# Side-chain replacements in a minibinder against a MerR family regulator

The target is a MerR family transcriptional regulator from Polaribacter.

Target sequence: MEYNIIASPLANSTYLQNIDYLEMHWSEKEVINFITKVSDIIIILKLSPETFKKWEKDKTIHKVEVLKQITLYYQIATKDVELLLFFNNLQDPNKLNEFLQ

Starting binder sequence: MEEFREIAKEKVRAALEAYREARRRGDAELYREKLQELRQEAAEEFGENKIQEFLQLAEILVIANRYARSVGDDYDDDDFADDIYDRYLRQIRR

Here is the predicted structure of the unmutated complex.
Amino acid sequence: MEYNIIASPLANSTYLQNIDYLEMHWSEKEVINFITKVSDIIIILKLSPETFKKWEKDKTIHKVEVLKQITLYYQIATKDVELLLFFNNLQDPNKLNEFLQ
Amino acid sequence: MEEFREIAKEKVRAALEAYREARRRGDAELYREKLQELRQEAAEEFGENKIQEFLQLAEILVIANRYARSVGDDYDDDDFADDIYDRYLRQIRR
Repeated sequence: MEYNIIASPLANSTYLQNIDYLEMHWSEKEVINFITKVSDIIIILKLSPETFKKWEKDKTIHKVEVLKQITLYYQIATKDVELLLFFNNLQDPNKLNEFLQ
Repeated sequence: MEEFREIAKEKVRAALEAYREARRRGDAELYREKLQELRQEAAEEFGENKIQEFLQLAEILVIANRYARSVGDDYDDDDFADDIYDRYLRQIRR
């Protein structure tokens, strides 16, 4: 079975915010690395979305490290995987709970 | 039906024009803001249901950003867009 990948508006905006962050503070190589790793993760999620661990605060949400500083949170539905948020770990950790409620 | 290549080339041409305008004005923030606008347009068009196309456009714009400074003001923008798209294709095949 192949899942459809759906991205929330928050997932899309945080993905772009992280590209902006990496361009400002890191390098083009880090931006390409981020994009490539997200693409690789999406391939896995389409076929085996249970691969990555569950978030301890809400076991309906899974998480996967994209880069050391950026974590993807997602949920699995019947036919879909919903990308919820690309969280930059340099942010206030309380913001994570606010985003995912 | 729109062709993905033509959509990508249109965004690359817009990125090059934004770079040239920002350079003429001495305003690097203007360019950065325009790049994020182009990425946001891609997210609005593709990001919900066509995530792969969105990711591809994001990568293409990173490549365009890398090379915009390497062409002169009189370099044809359609040629630039073709060059960037071809570079993108070579990267995904390797």

All structures and effects on binding are computed rather than measured, and are best read as a model's plausible guesses.

## 1. Positions 32 and 54

Glutamine in place of binder Arg32, with tyrosine in place of Phe54, is computed to be strongly negative for binding against the starting design, the initial template. In the template, Arg32 on helix 2 forms a salt bridge with target Asp20 and touches Met24, while Phe54 on helix 3 lies against target Tyr15 and Leu16. The mutant cannot be placed reliably, and neither replacement can be blamed alone. Both are dropped.

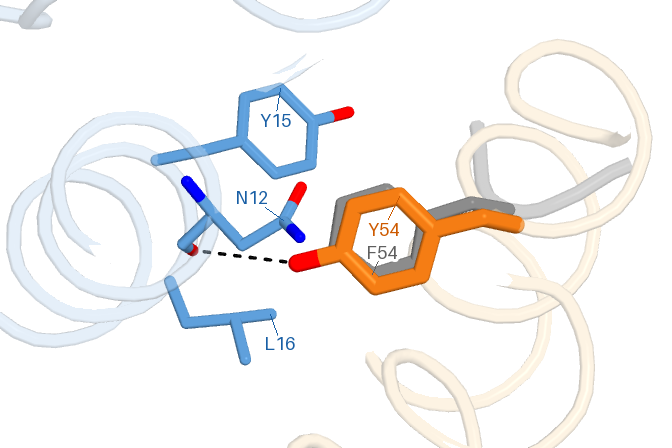
Tyrosine (orange) in place of binder Phe54 (gray), with target Asn12, Tyr15 and Leu16 (blue). These views use one predicted model apiece and draw its polar contacts as dashes; only those that persist from model to model count as bonds in the text.

## 2. Position 55

Carrying asparagine in place of Leu55, the binder is predicted to bind far less well than the template, which is retained. Leu55, on helix 3, rests against target Tyr15, Val38 and Ser39. With no dependable model of the mutant complex, one can only infer that this particular sequence relies on that nonpolar contact.

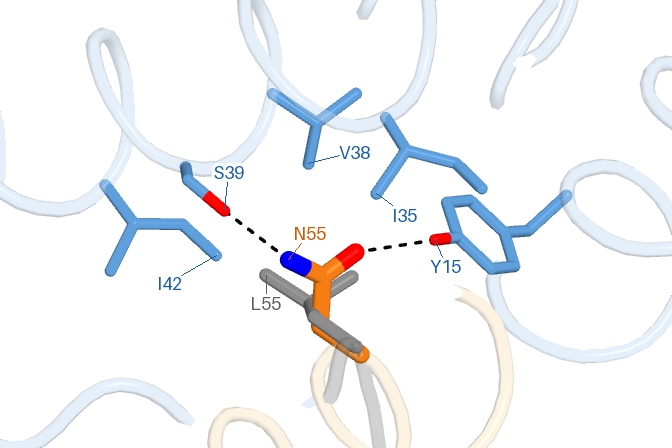
Asparagine in place of binder Leu55, with target Tyr15, Ile35, Val38 and Ser39.

## 3. Position 40

It would seem that glutamate in place of binder Gln40 leaves predicted affinity about where it was. Either side chain on helix 2 only grazes target Leu16, so the added charge presumably has little to act on. The template stands.

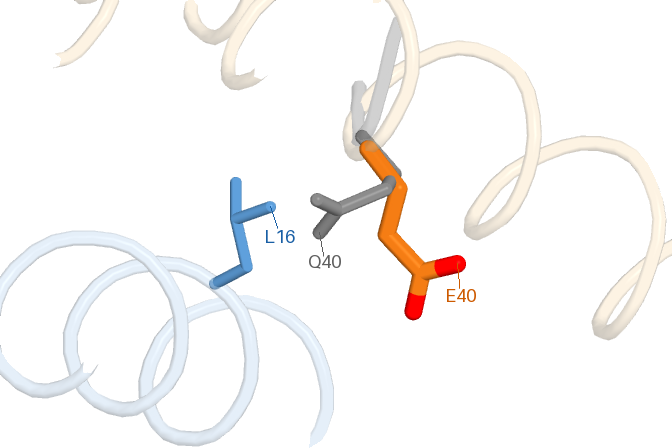
Glutamate in place of binder Gln40, with target Leu16.

## 4. Positions 52 and 58

Leucine in place of both Gln52 and Ala58 on binder helix 3 boosts predicted affinity. The original residues scarcely reach the target, whereas Leu52 meets target Ser39 and Ile42, and Leu58 meets target Tyr15 and Leu16. Binder Ile51 gains target Ile42, Arg39 trades contact with target Leu16 for a salt bridge to Asp20, and binder Val62 loses target Val31. Fuller burial of nonpolar surface is a likely cause, though the leucines' shares cannot be separated. This mutant becomes the template.

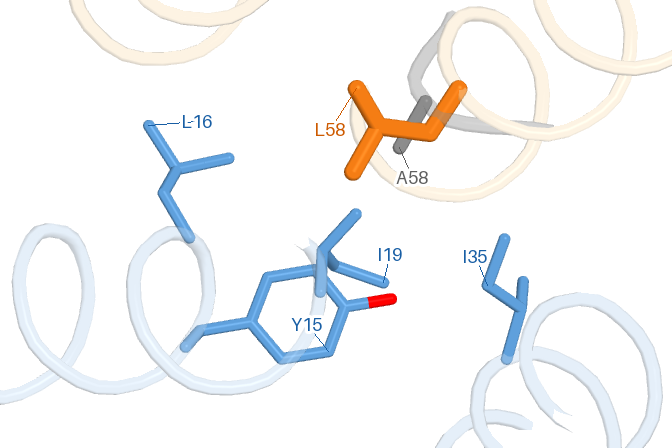
Leucine in place of binder Ala58, with target Tyr15, Leu16, Ile19 and Ile35.

## 5. Positions 55 and 58

As long as it has tyrosine in place of Leu55 and phenylalanine in place of Leu58, the binder is expected to fall far short of the template. Both leucines lean on target Tyr15, and two aromatic rings may overcrowd that spot, although no reliable binding arrangement emerges to confirm this. The leucines stay.

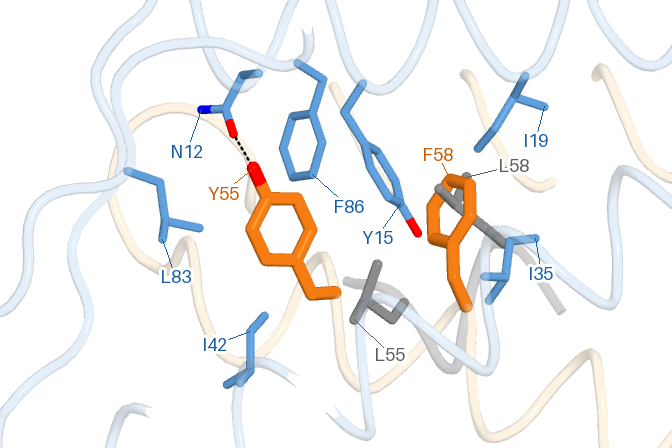
Tyrosine and phenylalanine in place of binder Leu55 and Leu58, with target residues including Tyr15, Ile19, Ile35 and Ile42.

## 6. Position 52

Glutamate in place of binder Leu52 is computed to be negative for binding relative to the template, and is not kept. It forms a salt bridge with target Lys46 but gives up the leucine's contacts with target Ser39 and Ile42. The ion pair apparently does not repay the lost packing.

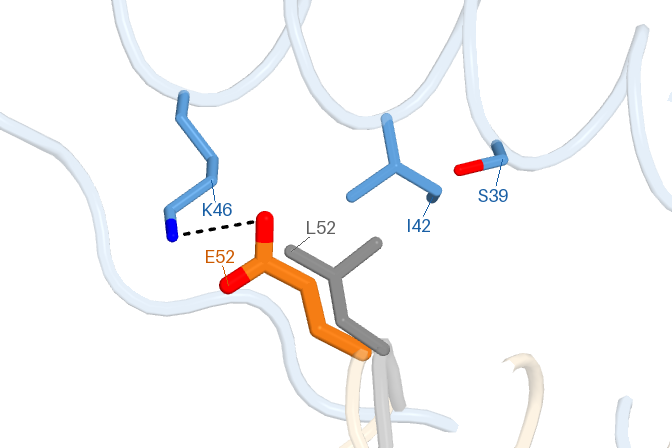
Glutamate in place of binder Leu52, with target Ser39, Ile42 and Lys46.

## 7. Positions 32, 62 and 66

Carrying tyrosine in place of Arg32, isoleucine in place of Val62 and lysine in place of Arg66, the binder is impaired in predicted binding. Arg32 only brushes target Met24 in the template, and Tyr32 finds no lasting partner. Ile62 adds target Val31 to the contacts with Glu28 and Ile32. Binder Lys66 still touches target Glu28 but lacks the arginine's salt bridge, a possible but unisolated cause of the decline. The template is unchanged.

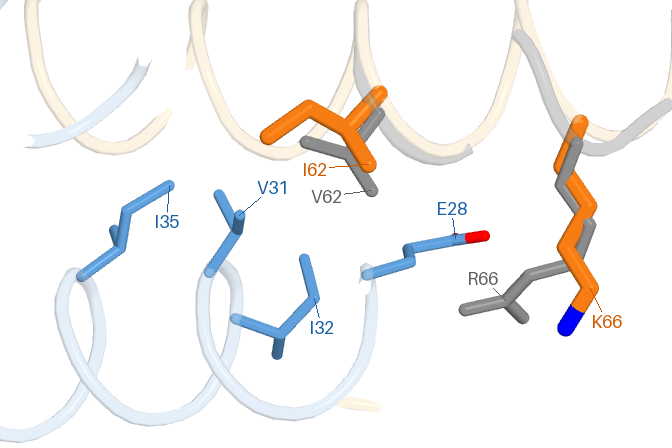
Isoleucine and lysine in place of binder Val62 and Arg66, with target Glu28, Val31, Ile32 and Ile35.

## 8. Positions 32, 52 and 58

Valine in place of binder Arg32, with isoleucine in place of both Leu52 and Leu58, would seem to leave modelled affinity near the template's. Val32 makes no consistent contact. Ile52 keeps target Ile42 but loses Ser39, while Ile58 adds target Ile19 to Tyr15 and Leu16. Binder Ile51 shifts from target Ile42 to Leu83, and Val62 from target Glu28 to Val31. These exchanges may roughly cancel, and none of the replacements is carried forward.

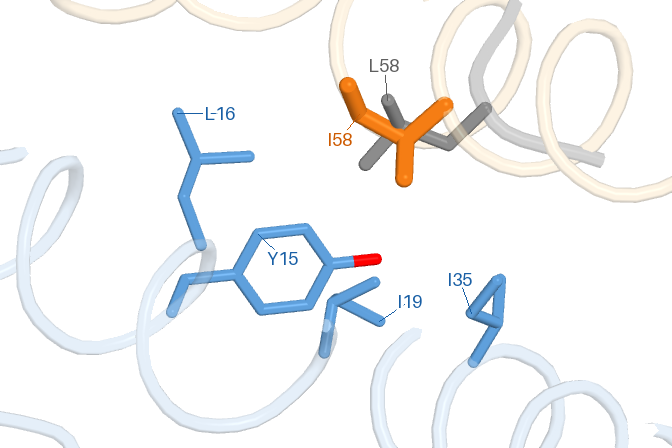
Isoleucine in place of binder Leu58, with target Tyr15, Leu16, Ile19 and Ile35.

## 9. Positions 52 and 62

Glutamine in place of binder Leu52, with alanine in place of Val62, compromises predicted affinity. Gln52 hydrogen-bonds to target Lys46 instead of covering Ser39 and Ile42, and Ala62 retains target Ile32 but not Glu28. Binder Ile51 and Leu58 lose target Ile42 and Leu16, respectively, and Arg66 loses its salt bridge to target Glu28. The resemblance to mutant 6 suggests a cost for polarity at position 52, though the alanine's part is not isolated. The template stands.

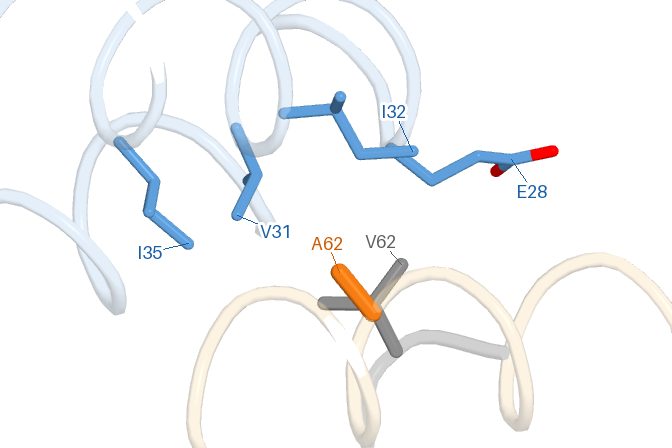
Alanine in place of binder Val62, with target Glu28, Val31, Ile32 and Ile35.

## 10. Positions 32 and 47

With isoleucine in place of Arg32 and histidine in place of Gly47, the binder is expected to underperform the template by a wide margin. Binder Ile32 has no stable partner, and His47, like the glycine, only skims target Ala7 and Asn12 from the loop before helix 3. However, the backbone hydrogen bond from binder Glu48 to target Ala7 disappears, as does the contact of Ile51 with target Ile42. The loop may depend on glycine's conformational freedom. Both replacements are dropped.

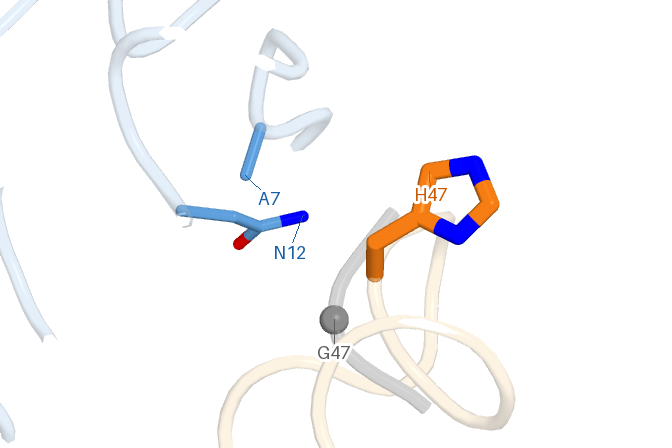
Histidine in place of binder Gly47, with target Ala7 and Asn12.

## 11. Positions 36, 39 and 48

Asparagine in place of binder Gln36, glutamine in place of Arg39 and leucine in place of Glu48 are together computed to be strongly negative for binding. In the template, Gln36 touches target Asp20, Arg39 pairs with target Asp20 and Glu23 while resting on Ile19, and Glu48 bonds to target Ala7 through the backbone. Losing the arginine's charge is a plausible cause, but the triple mutant yields no trustworthy complex to inspect and is set aside.

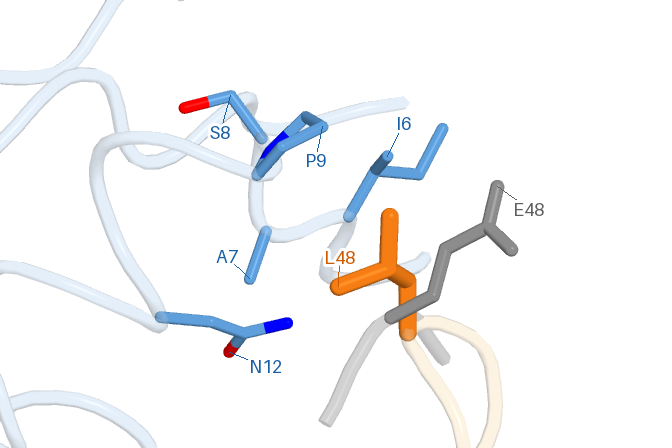
Leucine in place of binder Glu48, with target Ile6, Ala7, Ser8, Pro9 and Asn12.

## 12. Position 47

Carrying tryptophan in place of Gly47, the binder is predicted to bind less well than the template. Where glycine makes little contact, the indole spreads over target Ala7, Ala11, Asn12, Tyr15 and Phe86. Yet binder Glu48 loses its backbone bond to target Ala7, and Leu58 loses target Leu16. The bulky group probably disturbs the seating of its neighbours, and glycine is retained.

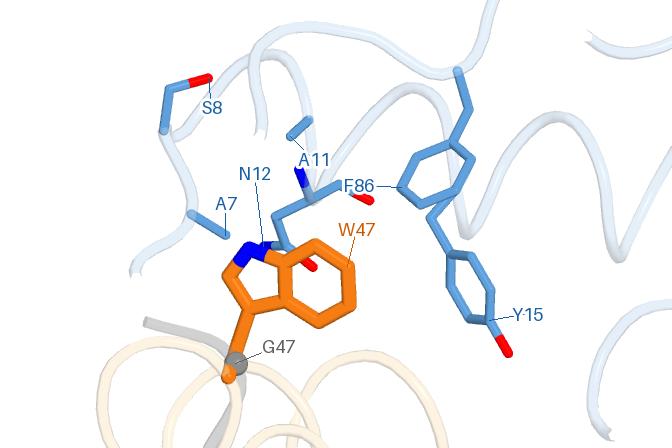
Tryptophan in place of binder Gly47, with target Ala7, Ala11, Asn12, Tyr15 and Phe86.

## 13. Positions 48, 52 and 62

It would seem that lysine in place of binder Glu48, alanine in place of Leu52 and proline in place of Val62 leave predicted affinity far lower. The mutant's position on the target is uncertain. Proline may distort helix 3 where valine meets target Glu28 and Ile32, and alanine is probably too short to cover target Ser39 and Ile42. The template is kept.

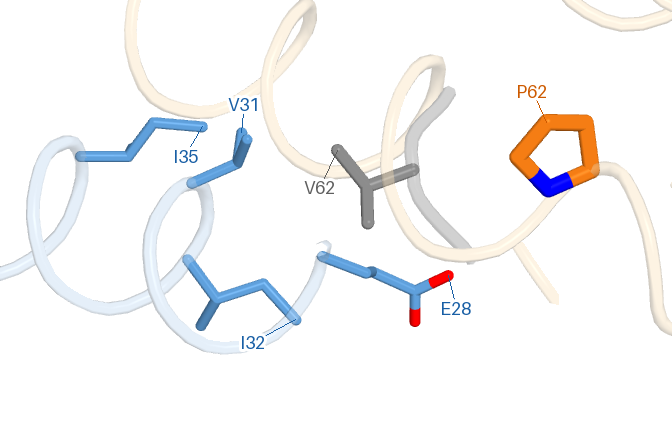
Proline in place of binder Val62, overlaid on the template's pose, with target Glu28, Val31, Ile32 and Ile35.

## 14. Position 48

Lysine in place of binder Glu48, on its own, spares predicted affinity. The bond to target Ala7 survives the charge reversal, as befits a main-chain interaction, and the lysine adds contact with target Ile6 without evident benefit. This points to the other two replacements as the trouble in mutant 13. The template keeps Glu48.

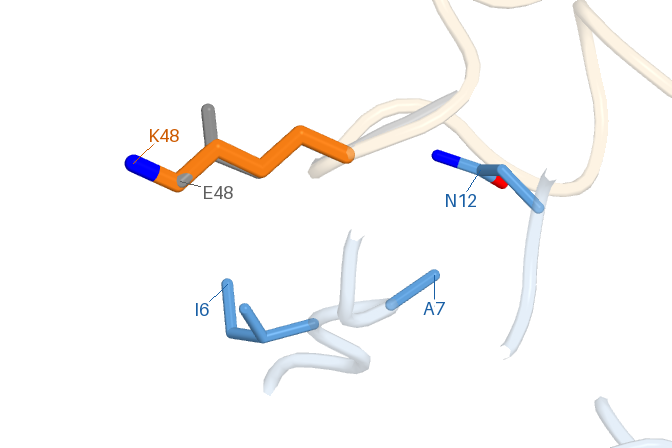
Lysine in place of binder Glu48, with target Ile6, Ala7 and Asn12.

## 15. Position 55

With asparagine in place of Leu55, the binder is expected to outbind the template by a large margin. Instead of the leucine's packing against target Tyr15, Val38 and Ser39, the amide hydrogen-bonds to Tyr15 and Ser39 and touches Ile35. On helix 2, Arg32 takes over the salt bridge to target Asp20 from Arg39, which now touches target Leu16, and binder Gln36 bonds to that leucine's backbone. Binder Glu48 loses its bond to target Ala7, and Phe54 loses target Leu16.

The same replacement is strongly unfavorable in mutant 2, whose sequence differs only in lacking Leu52 and Leu58. One or both leucines presumably hold the helix so that the amide can satisfy its hydrogen bonds. This mutant becomes the template.

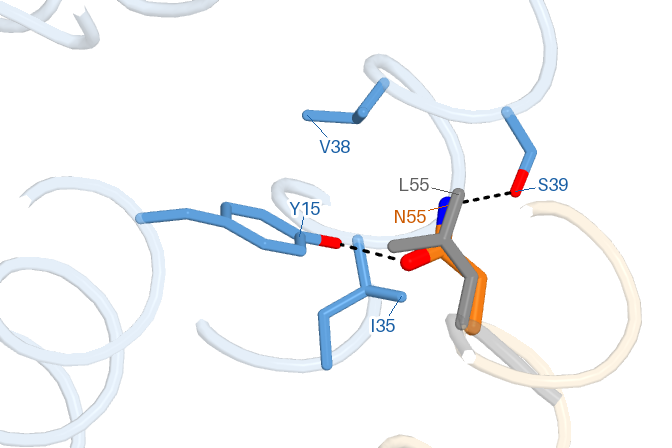
Asparagine in place of binder Leu55, with target Tyr15, Ile35, Val38 and Ser39.

## 16. Positions 51, 59 and 62

Valine in place of binder Ile51, leucine in place of Glu59 and alanine in place of Val62 are together computed to be positive for binding. Val51 keeps target Ile42 and adds the strand residues Ile5 and Ile6. Leu59 meets target Ile32 and Ile35 as the glutamate does, but may suit their nonpolar surface better. Ala62 keeps target Ile32 while giving up Glu28 and Val31.

Elsewhere, binder Gln36 moves its hydrogen bond from target Leu16 to Asp20, and the Gly47 backbone bonds to target Asn12. Binder Arg39 regains target Asp20 as Arg32 releases both that residue and target Met24. No single replacement can be credited, and all three are kept.

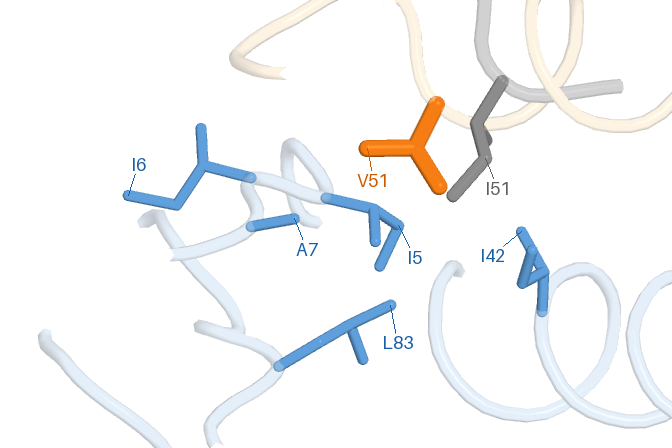
Valine in place of binder Ile51, with target Ile5, Ile6, Ala7, Ile42 and Leu83.

## The final design and the target's preferences

Mutant 16 is the best design overall and is predicted to bind far better than the start. It carries Val51, Leu52, Asn55, Leu58, Leu59 and Ala62.

Final binder sequence: MEEFREIAKEKVRAALEAYREARRRGDAELYREKLQELRQEAAEEFGENKVLEFNQLLLILAIANRYARSVGDDYDDDDFADDIYDRYLRQIRR

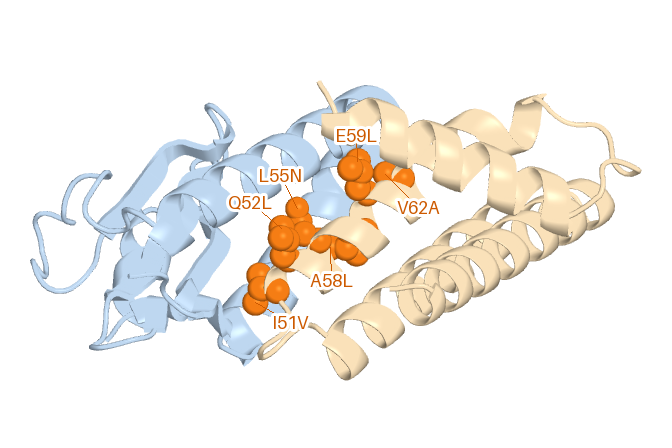
The final complex, with the target pale blue, the binder pale orange and side chains that differ from the start as orange spheres.

The predictions favor a largely nonpolar face on binder helix 3: Val51 against target Ile5, Ile6 and Ile42, Phe54 and Leu58 against target Tyr15 and Leu16, and Leu59 and Ala62 against target Ile32. Within that face they favor Asn55, hydrogen-bonded to target Tyr15 and Ser39, but only in the background containing Leu52 and Leu58. Position 52 fares better aliphatic than polar, although it is not among the final design's main contacts.

Around this core, the favored design meets acidic residues with polar and basic ones: Gln36 with target Asp20, Arg39 with target Asp20 and Glu23, Asn65 with target Glu23, and Arg69 with target Glu28. The binder's loop engages through its backbone, with glycine preferred at position 47 and either charge tolerated at 48. The predictions disfavor bulk at position 47 and trading the packing at 52 for an interaction with target Lys46. Less directly, from combined replacements, they argue against paired aromatics at 55 and 58, proline in helix 3 and removing the charge of binder Arg39.